The starting design is a nanobody that lies along an exposed strand of an archaeal universal stress protein and reaches the helices on either side. All structures and binding outcomes described here come from computation, not measurement.

Target: MRILVPIADRKLGFRALDVAIDEAKLRNWKVVVMCSLPGGDKTTSEDVERAENLLNEAVEIAKSKGVDAEKVLSVRGKGAGEDIVSFSEEIKAEMIVMGCGIVKDQFTHELRDTTKYVILNSKKPVILVK

Starting nanobody: EVQLVESGGGVVQPGGSLRLSCVASRITRDYIIFAWYRQTPGNQRDWLATISYLGRASYADSVKGRFTVSRDNAKNTVYLQMNSLRPEDTALYYCRDMNDFYWGQGTLVTVSS

Computed backbone of the complex, before any changes:
Amino acid sequence: MRILVPIADRKLGFRALDVAIDEAKLRNWKVVVMCSLPGGDKTTSEDVERAENLLNEAVEIAKSKGVDAEKVLSVRGKGAGEDIVSFSEEIKAEMIVMGCGIVKDQFTHELRDTTKYVILNSKKPVILVK
Amino acid sequence: EVQLVESGGGVVQPGGSLRLSCVASRITRDYIIFAWYRQTPGNQRDWLATISYLGRASYADSVKGRFTVSRDNAKNTVYLQMNSLRPEDTALYYCRDMNDFYWGQGTLVTVSS
């Protein structure tokens, strides 16, 4: 039984990871931590290395808290939300736990596109972490 | 840990084609994502293509349209079809496990006139 944990940074991403670790402990499930990069010339070797380091750190956090953890780096041809939803089906995840991406400024207060897509298209339970 | 063995490298003239294979063994999970990289002397390994378990592929712009990645899950094998090869494609080509980040040993492709 798997919880998919998409992350993009140490701040919101690791807050989501902590929630996923707690949920996995309760159920004796594992976490699968995922980074999704766009591919093409928008993704450099440095971006890949940064994502690898983030994933390695995330897995070590989960293991240090007694949770079985796996990681995956996906380099996609589509949007991040589509990649997350598709991969959740590929691994038969039971739920998705992810950061709640928000755009907020003087005139805007809405969900980021990735967050919106996952909410609208996932058939799995989704926990959004602020 | 997964083991990756590349094969199919060789010498080819510009405009030619090669098909690389990467056989994976000691697989501990059912959703491995594979990638192809290449490396020239004195440089970092450059990402070329990634393929998901169900066959969703993406490509670096430098090879898009010329290279095609595919996989055969029954054989635990990933392929890189390289067409319209150019001298700048000369490199050591690596298969990589994008889950635990293990590398194969590489297979040499030389494109020379």

Residues are numbered sequentially along each chain, not by an antibody scheme. The binder's CDR3 hydrogen-bonds to the strand's backbone at target Lys71 and Leu73. CDR1 meets target Arg2, Glu70, Val72, Phe87 and Ile91, while CDR2 faces the helix bearing target Asp83 and Glu90. Each design is built from and compared with the best one so far, called the reference.

Binder Arg29 rests against target Glu70, and binder Ser52 hydrogen-bonds to target Glu90. What does R29S/S52T do?

Prediction: The pair is predicted to stabilize the complex, and this design becomes the reference. Ser29 hydrogen-bonds to Glu70, while Thr52 keeps the bond to Glu90 and adds packing, probably through its extra methyl group. Elsewhere, binder Asp100 gains a salt bridge to target Lys71, binder Asp61 is no longer near the like-charged target Asp41, and binder Ser58 loses a hydrogen bond. Neither swap can be credited alone.

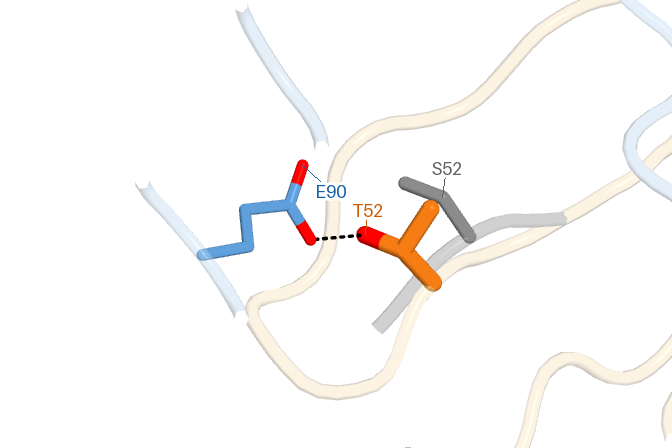
S52T beside target Glu90, with the old side chain in gray, the new one in orange and the target in blue. Only one of the repeated predictions is pictured each time, with dashes for its possible hydrogen bonds; only those that persist from model to model count as bonds in the text.

Binder Ser58 touches target Arg76, and binder Phe101 sits among target Glu52, Leu55, Lys71 and Leu73. How does S58T/F101Y fare?

Prediction: These swaps are predicted to destabilize the complex greatly. The binder cannot be placed reliably, so its new contacts are unknown. Tyrosine's hydroxyl may fit poorly in the partly nonpolar site, though the branched threonine could also contribute.

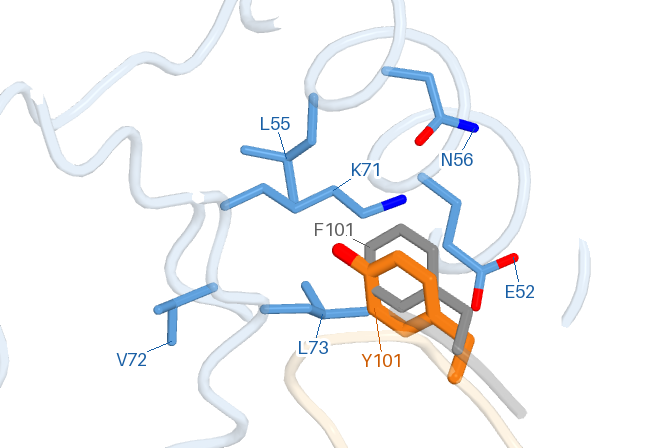
F101Y among target Glu52, Leu55, Lys71 and Leu73.

What follows from Y31R/R96I, given that binder Tyr31 lies against target Arg2, Glu90 and Ile91, and binder Arg96 forms a salt bridge with target Glu52?

Prediction: A large destabilization is predicted, with no dependable binding arrangement. Both swaps are plausible causes: Arg31 would bring positive charge near Arg2, and Ile96 cannot pair with Glu52.

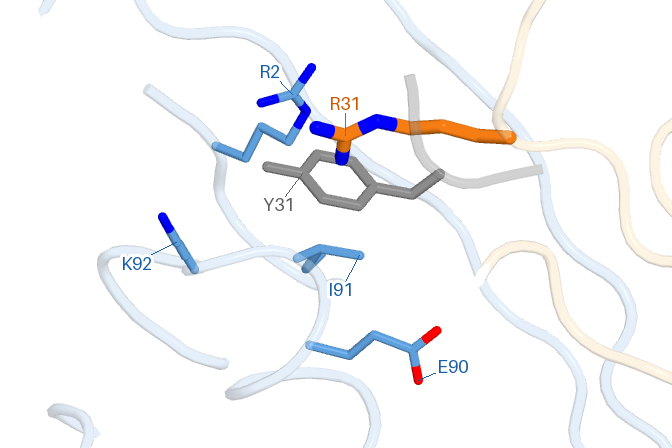
Y31R with target Arg2, Glu90 and Ile91.

Y31K/I33W replaces the same tyrosine along with binder Ile33, which covers target Val72 and Phe87. How does the complex respond?

Prediction: It is predicted to be strongly destabilized. Trp33 keeps the old contacts and reaches target Ser74, but Lys31 puts its positive charge close to target Arg2. The binder shifts, and its Asp30 and Arg56 lose their salt bridges to target Arg2 and Asp83. Repulsion, tryptophan's bulk or both may drive the movement.

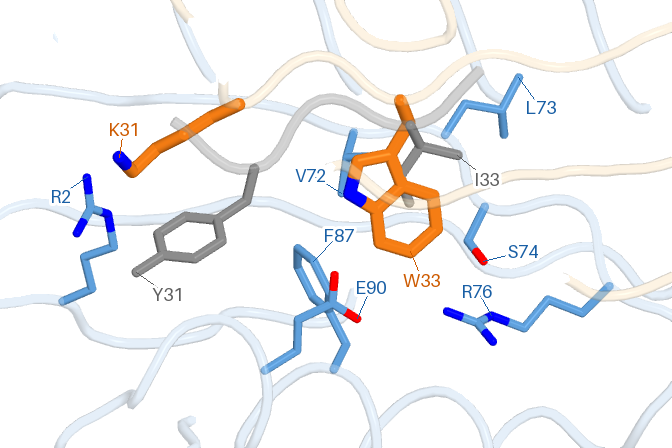
Y31K/I33W near target Arg2, Val72, Ser74 and Phe87.

Binder Asp30 and Asp100 form salt bridges with target Arg2 and Lys71, respectively. What is the effect of D30E/D100L?

Prediction: Predicted stability is about the same, and the reference is kept. Glu30 finds no lasting partner, and Leu100 only grazes Lys71. These bridges may be worth little, as is common when water competes for surface charges.

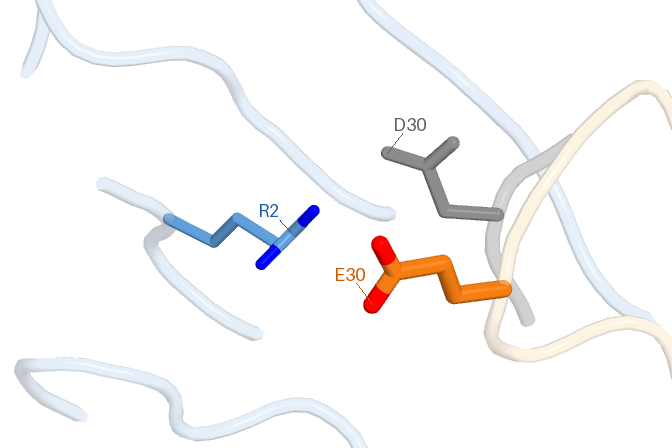
D30E next to target Arg2.

In CDR3, Arg96 pairs with target Glu52, and Asn99 leans on target Val72. Where does R96Y/N99T lead?

Prediction: This design is predicted to destabilize the complex substantially. Tyr96 hydrogen-bonds to Glu52, Thr99 makes only faint contact with target Lys71 and Val72, and binder Asp100 loses its salt bridge. Extra packing by binder Met98 and Phe101 does not compensate. A neutral hydrogen bond may be a poor substitute for the charge pair at Glu52, and threonine may fit the strand less well.

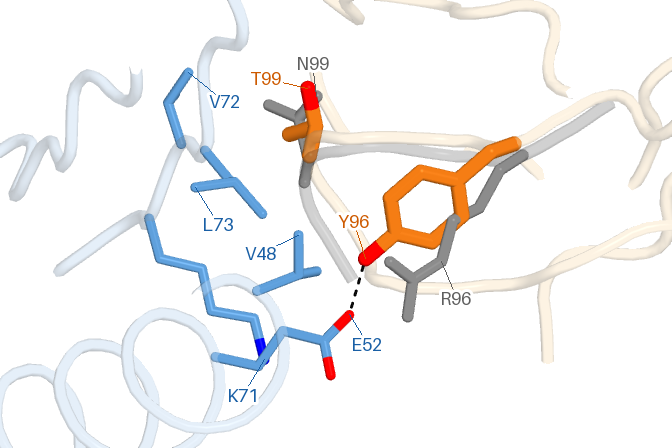
R96Y/N99T with target Glu52, Lys71 and Val72.

What happens with S29A/F101Y, where binder Ser29 hydrogen-bonds to target Glu70 and binder Phe101 nestles against target Leu55 and Leu73?

Prediction: The complex is expected to be far less stable, and no trustworthy placement emerges. Alanine lacks the hydroxyl that bonds to Glu70. F101Y has now fared badly with different partners, which casts suspicion on it without isolating it.

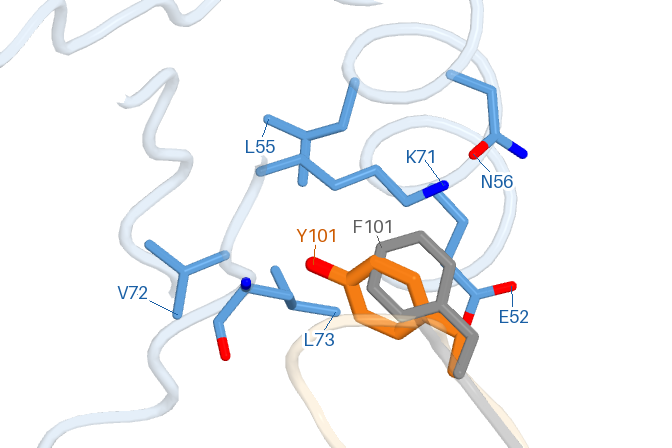
F101Y laid onto the reference's pose, with target Glu52, Leu55, Lys71 and Leu73.

Binder Arg96 forms a salt bridge with target Glu52, and binder Phe101 contacts that glutamate along with target Leu55, Lys71 and Leu73. What does R96T/F101R do to the complex?

Prediction: It is predicted to destabilize the complex drastically, and where the binder sits is left unresolved. Threonine is short and uncharged, so it cannot keep the salt bridge. Arg101 might reach Glu52 instead, but its charge is probably ill suited to the two leucines and the positive Lys71.

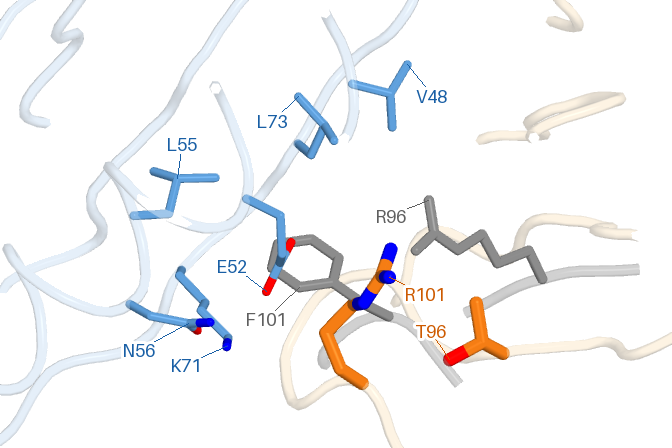
R96T/F101R near target Glu52, Leu55, Lys71 and Leu73.

Y31E/F101Y alters the binder ring beside target Arg2, Glu90 and Ile91, and the one beside target Leu55 and Leu73. What is the result?

Prediction: Severe destabilization is predicted, leaving the binder's position uncertain. Glu31 could in principle pair with Arg2, but it would also approach the negative Glu90 and offer Ile91 less nonpolar surface. Its effect cannot be separated from that of F101Y.

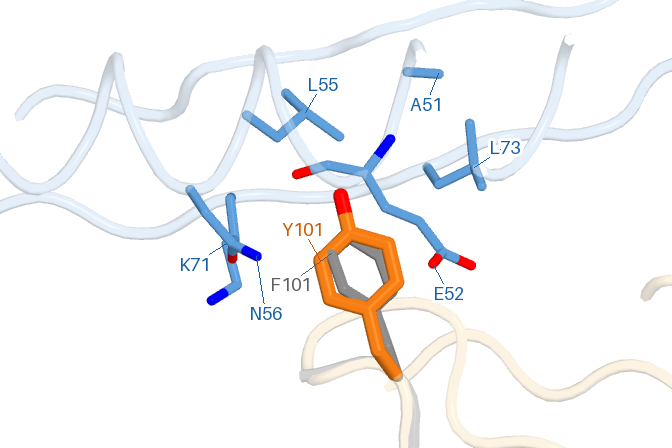
F101Y overlaid on the reference's pose, beside target Ala51, Glu52, Leu55, Lys71 and Leu73.

Binder Tyr31 contacts target Arg2, Glu90 and Ile91, while binder Ile33 lies over target Val72 and Phe87. How does Y31F/I33M compare?

Prediction: The swaps are predicted to stabilize the complex, and both enter the reference. Phe31 stays against Arg2 and Ile91, and Met33 adds target Ser74 to the old contacts. Binder Asp30 also gains a hydrogen bond from its backbone to target Glu70. The tyrosine hydroxyl seems dispensable, and flexible methionine may extend across this patch more easily than a rigid tryptophan.

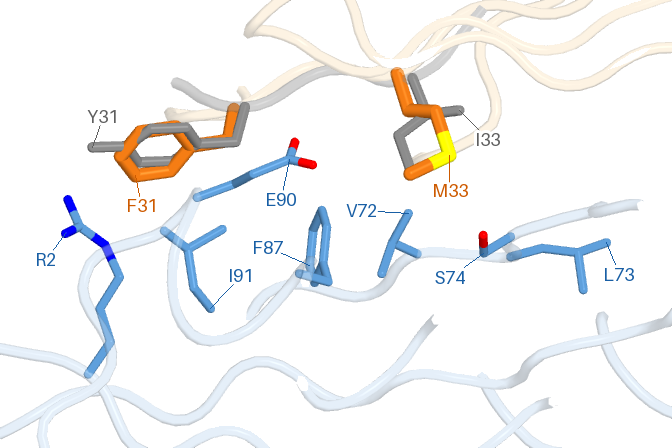
Y31F/I33M against target Arg2, Val72, Ser74, Phe87 and Ile91.

Binder Thr50 hydrogen-bonds to the backbone of target Val75, and binder Phe101 touches target Glu52, Leu55, Lys71 and Leu73. What comes of T50V/F101L?

Prediction: Together they are predicted to destabilize the complex sharply. Val50 still touches Val75 but has no hydroxyl to bond with it, and the smaller Leu101 reaches only Glu52 and Leu73. Binder Asp30 also loses its bond to target Glu70. The missing hydrogen bonds or the thinner packing could be responsible.

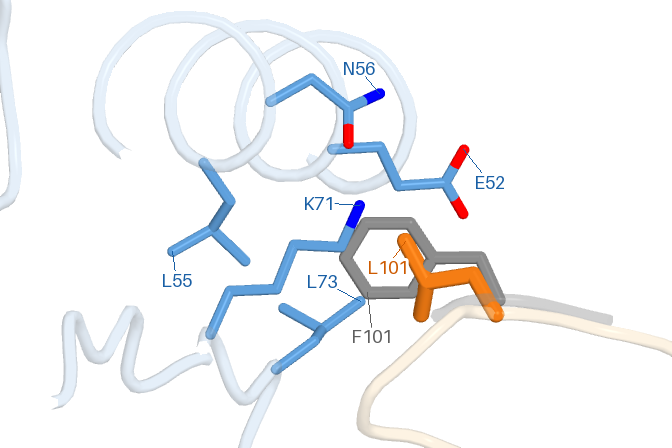
F101L amid target Glu52, Leu55, Lys71 and Leu73.

D100N/F101L combines the same leucine swap with a change to binder Asp100, the salt-bridge partner of target Lys71. How does this pairing do?

Prediction: Computed stability is essentially unchanged, so the reference stands. Asn100 merely brushes Lys71, while Leu101 contacts target Glu52, Lys71 and Leu73. The bridge again looks expendable. Because leucine is tolerated here, even with Asp30's bond to target Glu70 gone, T50V becomes the likelier cause of the previous loss.

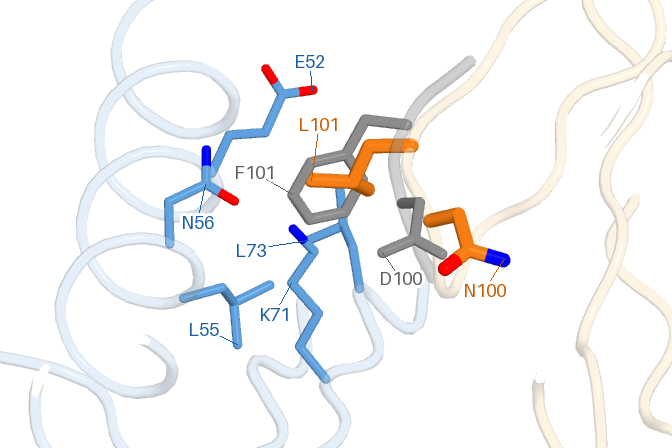
D100N/F101L with target Glu52, Lys71 and Leu73.

Binder Phe31 rests on target Arg2 and Ile91, and binder Thr50 bonds to the target backbone at Val75. What does F31M/T50V bring?

Prediction: It is predicted to destabilize the complex by a wide margin. Met31 keeps Arg2 but loses Ile91, Val50 hardly reaches Val75, and binder Asp30 gives up a salt bridge to target Lys30. Valine is shaped much like threonine, so its repeated poor showing suggests that the hydroxyl matters, although losing the ring may add to the cost.

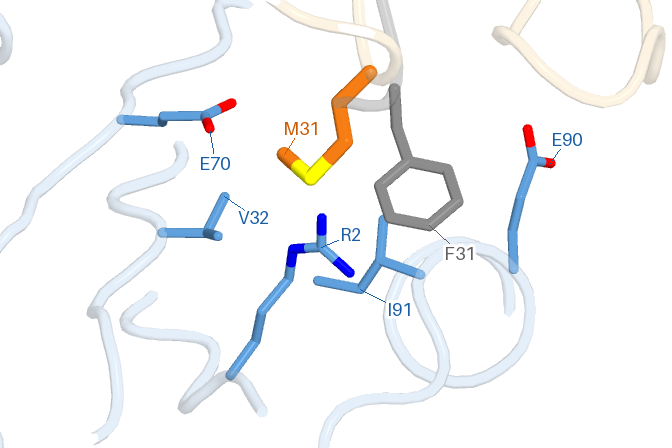
F31M near target Arg2, Glu90 and Ile91.

In CDR2, Thr52 hydrogen-bonds to target Glu90 and Leu54 lies against the same residue. How does T52L/L54Y affect binding?

Prediction: Predicted stability falls steeply, and the binder has no well-defined position. Leucine cannot replace threonine's hydrogen bond, and the larger side chains may crowd the target helix.

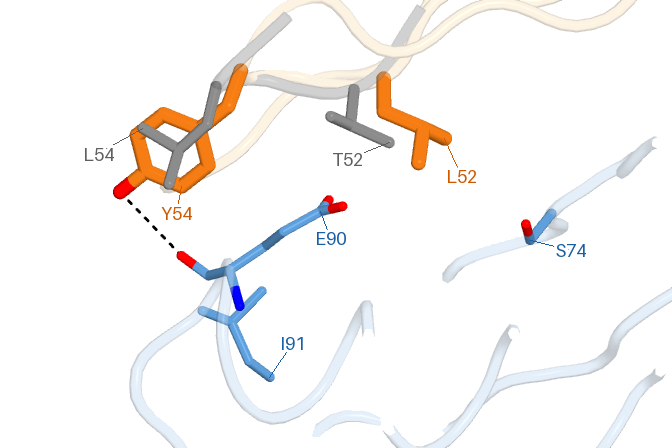
T52L/L54Y beside target Ser74, Glu90 and Ile91.

Binder Ile32 has no persistent target contact, while binder Met98 touches target Leu73 and pairs with it backbone to backbone. What about I32P/M98Q?

Prediction: This design is predicted to stabilize the complex and takes over as the reference. Gln98 keeps the backbone pairing and adds a side-chain hydrogen bond to Leu73's backbone, suggesting that an amide suits this strand edge. Binder Gln44 also gains a hydrogen bond to target Ser45. Pro32 has no steady partner on the target; it might stiffen CDR1, but the contacts do not reveal its role.

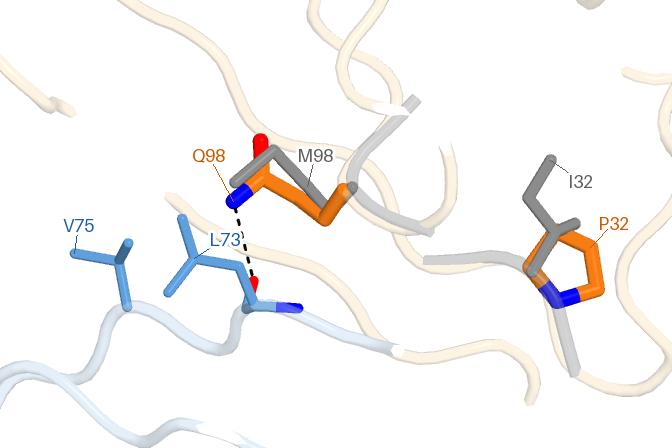
I32P/M98Q with target Leu73 and Val75.

Binder Ser29 hydrogen-bonds to target Glu70, and binder Asn99 now bonds to the backbone of target Lys71. What does S29N/N99Y change?

Prediction: The complex is predicted to be heavily destabilized. Asn29 scarcely meets Glu70, Tyr99 rests on target Val72 without the backbone bond, and binder Asp100 loses its salt bridge. Short polar side chains may have the reach these hydrogen bonds need.

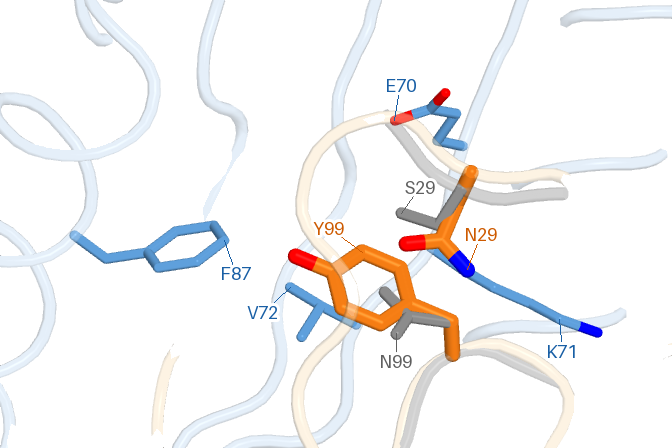
S29N/N99Y near target Glu70, Lys71 and Val72.

How does N99F/F101L fare, replacing the binder asparagine bonded to target Lys71 and the ring that reaches target Leu55 and Leu73?

Prediction: A major destabilization is expected. Phe99 spreads over target Glu70, Val72 and Phe87, but the backbone bond disappears, as does binder Ser29's bond to Glu70. Leu101 no longer reaches Leu55. Since F101L is tolerated alongside D100N, N99F is the stronger suspect, with added packing apparently unable to replace the polar contacts.

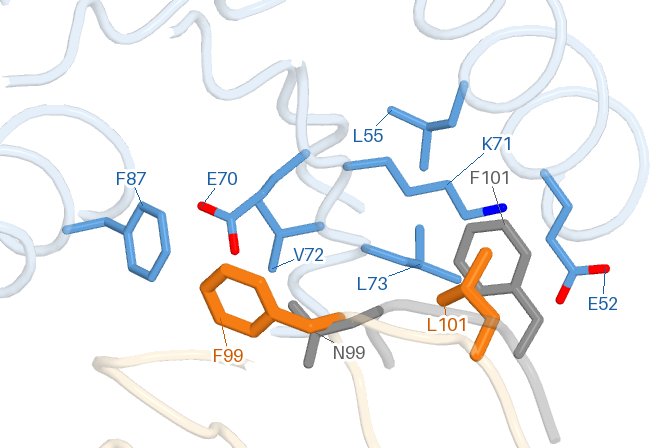
N99F/F101L among target Glu52, Glu70, Lys71, Val72, Leu73 and Phe87.

In CDR1, Ser29 bonds to target Glu70, and Phe31 lies against target Arg2, Glu90 and Ile91. What is the outcome of S29E/F31M?

Prediction: The pair is predicted to destabilize the complex greatly, and no reliable arrangement is found. Glu29 would probably be repelled by Glu70, and methionine may cover the site less well than a flat ring.

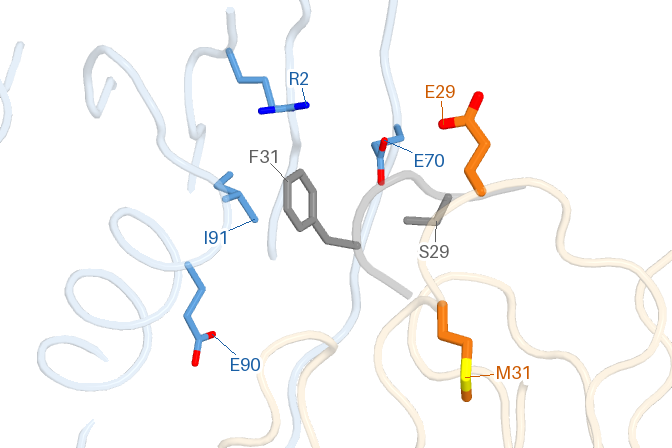
S29E/F31M laid onto the reference's pose, with target Arg2, Glu70, Glu90 and Ile91.

The best design overall carries R29S/Y31F/I32P/I33M/S52T/M98Q. It is predicted to form a far more stable complex than the starting nanobody, with a confidently modelled interface.

Final nanobody: EVQLVESGGGVVQPGGSLRLSCVASRITSDFPMFAWYRQTPGNQRDWLATITYLGRASYADSVKGRFTVSRDNAKNTVYLQMNSLRPEDTALYYCRDQNDFYWGQGTLVTVSS

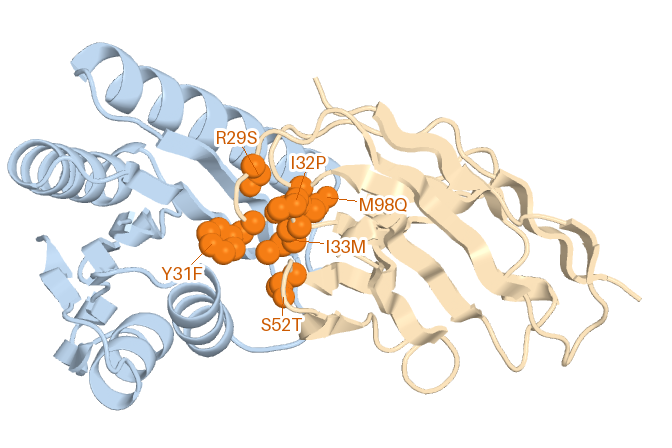
The whole final complex, with the target in pale blue, the binder in pale orange and the side chains that differ from the start as orange spheres.

The predictions favor a binder that hydrogen-bonds along the target's exposed strand: Ser29 to target Glu70, and Asn99, Gln98 and Thr50 to the backbone of target Lys71, Leu73 and Val75. Around these they favor nonpolar side chains, with Phe31 by target Arg2 and Ile91, flexible Met33 over target Val72 and Phe87, and Phe101 by target Leu55 and Leu73, where leucine can be tolerated. The target's acidic helices are best met by a small hydroxyl-bearing residue at binder position 52 and by Arg56 and Arg96, whereas the salt bridges of binder Asp30 and Asp100 appear optional.

Because the swaps come in pairs, individual preferences remain inferences. On the binder, the predictions weigh against a charge or methionine at 31, tyrosine or arginine at 101, aromatic rings at 99, removing the hydroxyls at 29, 50 or 52, and giving up the positive charge at 96.